Side-chain replacements in a minibinder against the ferric uptake regulator

Target, a bacterial ferric uptake regulator of the Fur family: MHRHPMDTRTRLASLLERLRDNGHRLTPQRVAIVRALIEHDGHPTVEQLHQSILPDFPTTSLATVYKTIALLKEDGEVLELGFGELGSRYDGRHPEPHPHLICTRCGAIADYSLQELDELVARMAAATGFAVASHRFDMFGLCPTCRVAAHPANADPQPDTPADTPPLRR

Starting minibinder, 79 residues: MSEELKKRLYSIKTAEEFKEFIIEVSKEYPLEELGAFNVEDFINDLGLNDSMSEETLKKHIRITEDTLDFLLKLKEKQQ

Modelled complex:
Amino acid sequence: MHRHPMDTRTRLASLLERLRDNGHRLTPQRVAIVRALIEHDGHPTVEQLHQSILPDFPTTSLATVYKTIALLKEDGEVLELGFGELGSRYDGRHPEPHPHLICTRCGAIADYSLQELDELVARMAAATGFAVASHRFDMFGLCPTCRVAAHPANADPQPDTPADTPPLRR
Amino acid sequence: MSEELKKRLYSIKTAEEFKEFIIEVSKEYPLEELGAFNVEDFINDLGLNDSMSEETLKKHIRITEDTLDFLLKLKEKQQ
């Protein structure tokens, strides 16, 4: 069954309640950070989130953004996508583990949902007796744009359209 | 939040009007649930000034609406 995205206001209220229940102060800057995280259409870095709110909240430090994201991550409300030298990205809209394809040239990330992966994880848990708490399934390579740029001879002259390519989130 | 309060919030044009609005709503909305100990701390955290753009003011208004809606939901749970 396709999961309908929660309304932004409802999601925001839920996250604020979690922070407040854990004893954290709900400043206007923190509310703005959380809102920016859940409204972002891609996988922002902490620096990108900070830059997005600075025009309106110019006294907000990078450390404040980092602390806010860390608190949400501890509560399982934000998925951290750590890519080593590429740094960390965050998904505040879909916090459940799911596959990601990462372009090693430009950093583009494609989300993918694969029911067979859930079945594989369940089978491995049964076979080993583990109570599996989480997993990661990341694939690294070249996005369609970078693949063509790197190997122009592999650019197929097929009548493909951008609508047939899965959308990339930045 | 009530439609009357929402109308008042979205009619705000200046930092001073914003501060007056926050002081008034603090009498009914429990700002201490945000971790603030007084209304002055909350106002200072807003960082309002009269040189801000209309677009920035609208974003502050939206953040404030979200915060007050959250406080209203919290008050309803406690009843």

The site combines a nonpolar patch, including target L12, L16, L26, P28, V31 and A32, with the charged residues R9, E17, R20, R25 and R35 and a stretch running from P55 to T59. The starting binder meets it mainly through helix 4, assisted by helix 3 and a preceding loop. All structures and binding outcomes described here are computed predictions rather than measurements. Each step makes one replacement in the parent sequence, meaning the best design up to that point.

The first step is F42W, and the resulting complex is predicted to be far looser than with the parent sequence. Binder F42, in helix 3, rests against target P28, whereas the tryptophan variant cannot be placed reliably on the target. Aromatic rings pair well with proline, but the larger indole may not fit here.

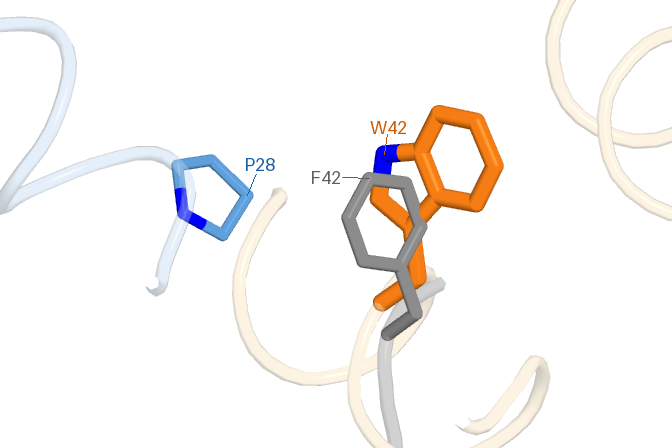
F42W beside target P28, overlaid on the parent's pose, with the old side chain gray, the new one orange and target residues blue. In every panel, a dashed line is a polar contact in that particular model; the discussion ignores those that don't recur across predictions.

For F70R, in helix 4, the predicted effect on binding is unfavorable. The phenylalanine lies against target A13, L16, E17, R20 and L26, and no dependable binding arrangement emerges with arginine. A positive charge probably sits poorly among leucines and near R20, even with E17 available as a partner.

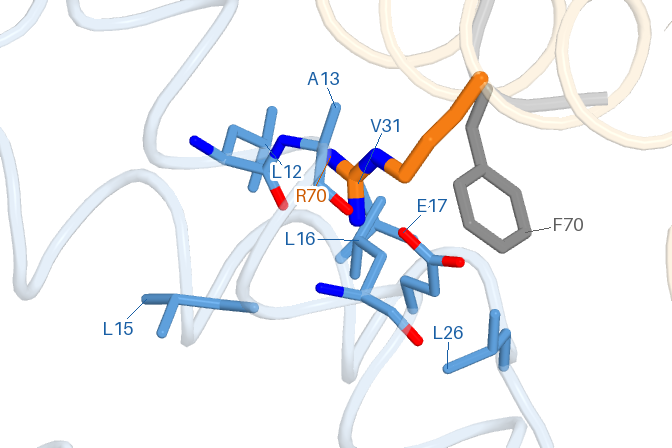
F70R overlaid on the parent's pose, among target residues including A13, L16, E17 and L26.

With T56S, also in helix 4, the binder is expected to hold the target more tightly. Threonine both hydrogen-bonds to target D56 and presses against it. Serine keeps only the hydrogen bond, while binder H60 gains close contact with D56. The hydroxyl thus seems to be the useful part, and losing the methyl may let the helix settle better. T56S enters the parent sequence.

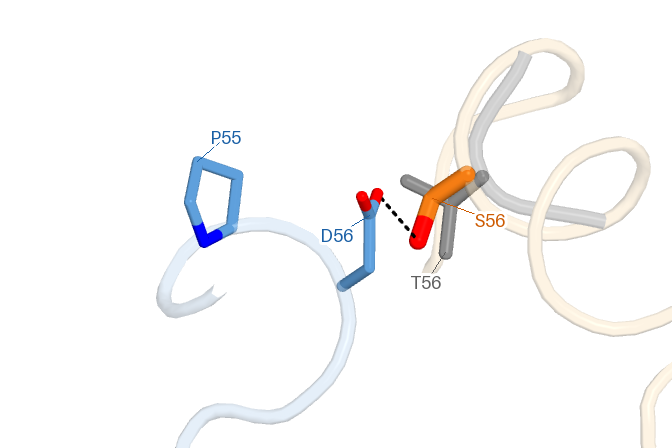
T56S beside target P55 and D56.

The complex bearing S56N is predicted to be much looser than that of the new parent. Serine's hydrogen bond to target D56 gives way to a complex with no reliable geometry. Asparagine can also donate hydrogen bonds, so its greater size or different shape is the likelier problem.

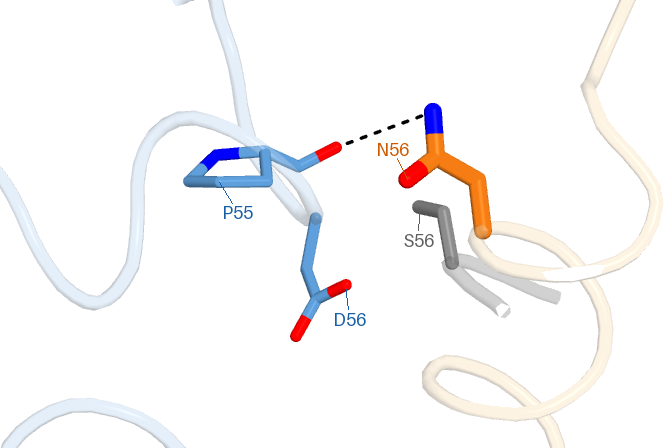
S56N beside target P55 and D56.

The next step evaluates F70V, and the computed verdict is favorable. Valine retains the ring's contacts with target L16, E17 and L26 but no longer reaches R20. Binder K73 gains a salt bridge to target E17, and binder D45 a backbone hydrogen bond with target T59, while binder L34 and D45 release target L26 and R25, respectively. Taken with F70R, this suggests that the position needs nonpolar character more than bulk. F70V is carried forward.

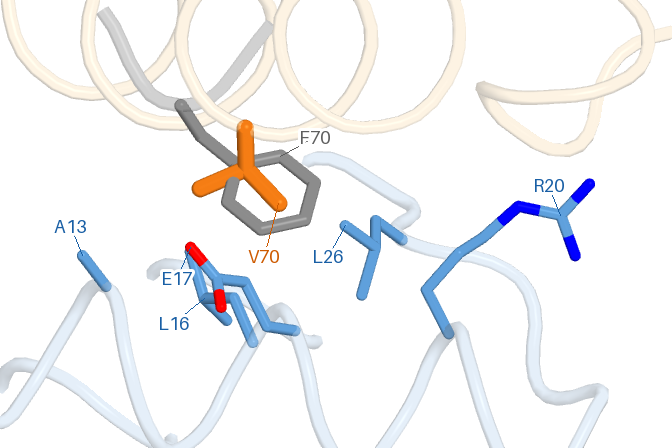
F70V among target A13, L16, E17, R20 and L26.

Once T67F is introduced in helix 4, modelled binding is far weaker. Threonine only grazes target L26 and V31, whereas phenylalanine packs against both, and the binder loop gains backbone hydrogen bonds with target R20 and L26. These added contacts do not explain the decline, although a large ring could disturb the seating of the helix.

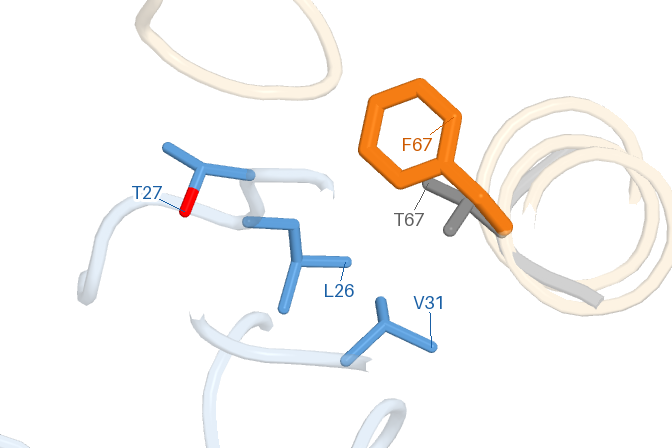
T67F beside target L26, T27 and V31.

A binder bearing the loop replacement E32R is predicted to form a looser complex than the parent. The glutamate lies just within reach of target R25, and the arginine finds no lasting partner. Binder D45 also loses its backbone hydrogen bonds with target Q29 and T59. Reversing the charge plausibly turns a weak attraction to R25 into repulsion.

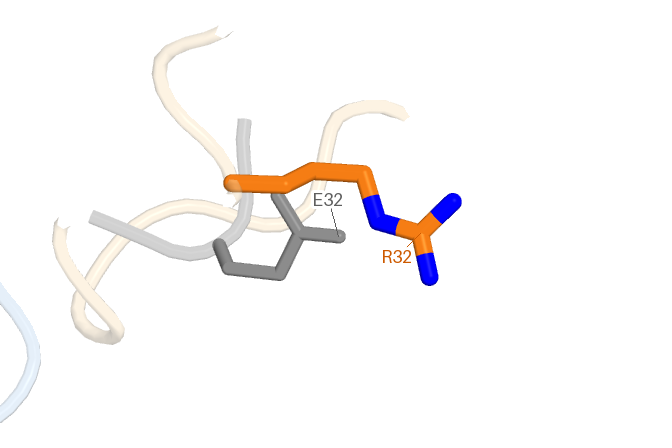
E32R, with the parent binder overlaid on the variant's pose and no target residue near enough to draw.

For the neighboring replacement E33R, the prediction is unfavorable. Glutamate brushes target R20, R25 and L26, while arginine makes a backbone hydrogen bond with R20, and binder L34 regains target L26. The cost of bringing positive charge toward the target's arginines may outweigh these gains.

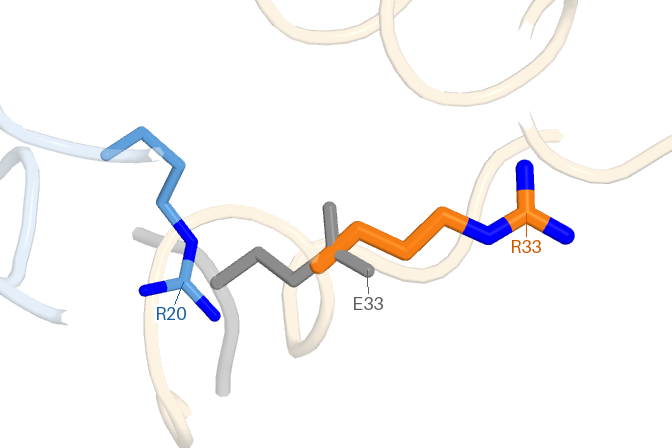
E33R beside target R20.

With T67Q in place, the binder is expected to bind far more loosely. Where threonine skims target L26 and V31, glutamine hydrogen-bonds to the L26 backbone, but binder F42 loses target P28 and binder D66 loses target L12. Since an aromatic and a polar replacement both fare badly, limited room at position 67 is a reasonable inference.

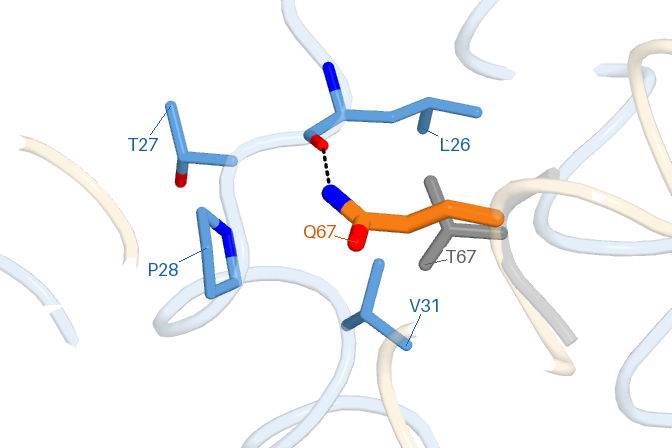
T67Q among target L26, T27, P28 and V31.

The complex with S56E is modelled as much looser than the parent's. Serine hydrogen-bonds to target D56, but the glutamate variant has no trustworthy placement. Repulsion between carboxylates may add to the size problem suggested by threonine and asparagine.

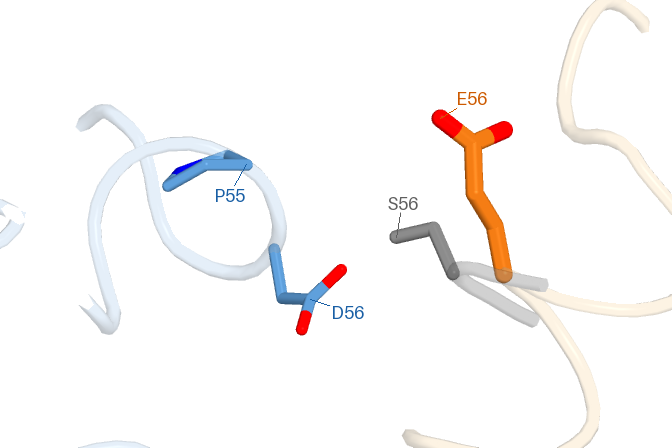
S56E beside target P55 and D56.

D66E, in helix 4, is evaluated next, and its computed effect is unfavorable. In the current parent, the aspartate touches target L12 and forms a salt bridge with R9. Glutamate keeps L12 but pairs with target R35 instead, and binder D45 loses its backbone hydrogen bonds with target Q29 and T59. Charge is unchanged, so the extra length seems to place it less usefully.

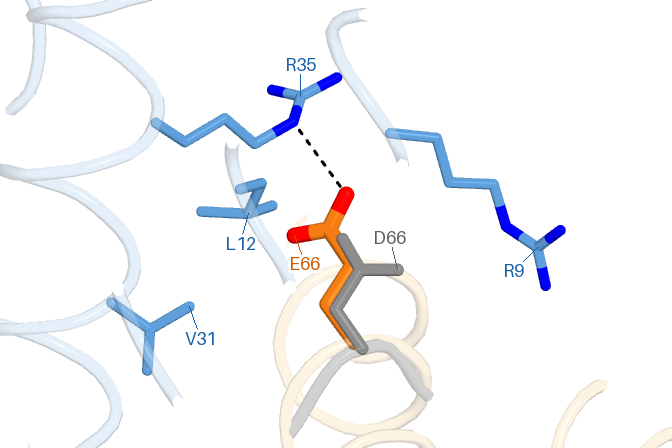
D66E among target R9, L12, V31 and R35.

Once I63Y is made in the same helix, predicted binding is far weaker. Isoleucine nestles among target P28, V31, A32, R35 and F57, and with tyrosine no convincing complex forms. This largely nonpolar pocket probably cannot accept a long, rigid ring tipped with a hydroxyl.

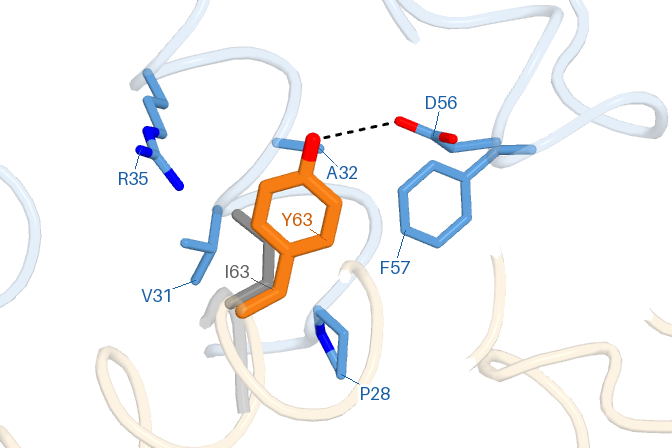
I63Y among target P28, V31, A32, R35, D56 and F57.

The complex bearing Q78K, near the end of helix 4, is predicted to be looser than the parent's. Neither side chain makes sustained contact with the target. Elsewhere, the binder loop gains contacts with target R20 and L26, and binder D45 loses its bond with target T59. The contacts offer no clear explanation.

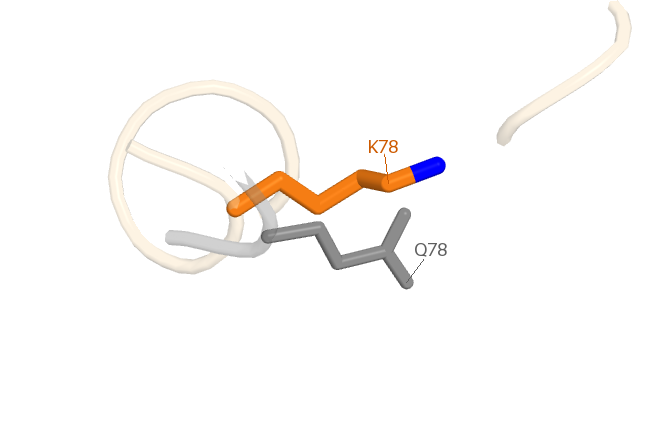
Q78K, with no target residue near enough to draw.

For G47D, in helix 3, the predicted effect is favorable. Glycine lightly touches target P58 and T59, and aspartate has no stable target partner. Around it, binder L34 and G35 gain backbone hydrogen bonds with target R20 and L26, respectively, and binder F37 meets target P28 as binder L46 leaves it. Binder D45 gives up its backbone hydrogen bonds with target Q29 and T59. The benefit therefore appears indirect, perhaps through a repositioning of helix 3 and the loop. G47D joins the parent sequence.

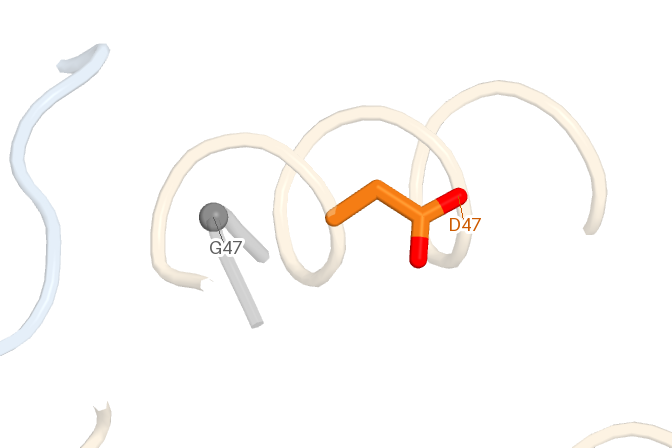
G47D, with the parent binder overlaid on the variant's pose and no target residue near enough to draw.

With E65Q, in helix 4, the binder is expected to hold the target far more loosely. Glutamate forms a salt bridge with target R9, whereas glutamine keeps no persistent contact, and binder R62 now lies close to the similarly charged R9. Because glutamate and glutamine are nearly equal in size, the lost negative charge is the probable cause.

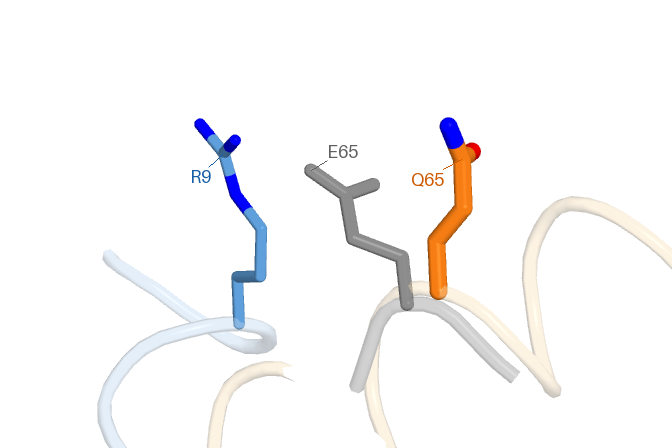
E65Q beside target R9.

The best design overall carries T56S, F70V and G47D. Its interface is modelled with confidence, and it is predicted to bind far better than the starting design.

Final sequence: MSEELKKRLYSIKTAEEFKEFIIEVSKEYPLEELGAFNVEDFINDLDLNDSMSEESLKKHIRITEDTLDVLLKLKEKQQ

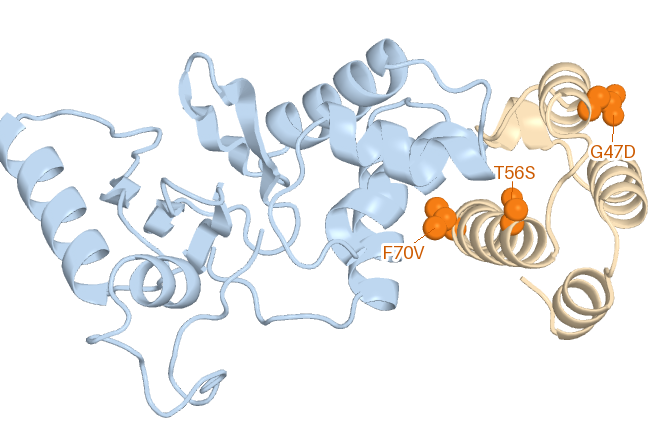
The final complex, with the target pale blue, the binder pale orange and the side chains from G47D, T56S and F70V as orange spheres.

The predictions favor a binder whose helix 4 lays modestly sized aliphatic side chains on the target's nonpolar patch: I63 against target V31, A32 and F57, and V70 against target L16, E17 and L26, with a compact threonine at 67. Around this core they favor complementary charge, most clearly an acid at 65 facing target R9, and they prefer aspartate to glutamate at 66. Binder D69 and K73 also pair with target R9 and E17, respectively, although neither is tested by replacement. Target D56 is best served by a small hydrogen-bond donor, serine at binder position 56, alongside binder K59 and H60.

Beyond helix 4, the predictions favor phenylalanine at 42 against target P28, aspartate over glycine at 47, and glutamates at 32 and 33 in the loop near target R20 and R25. They disfavor larger side chains at binder positions 42, 56, 63 and 67, loss of the charge at 65, and positive charge at 32, 33, 70 or 78, even where a replacement brings new contacts.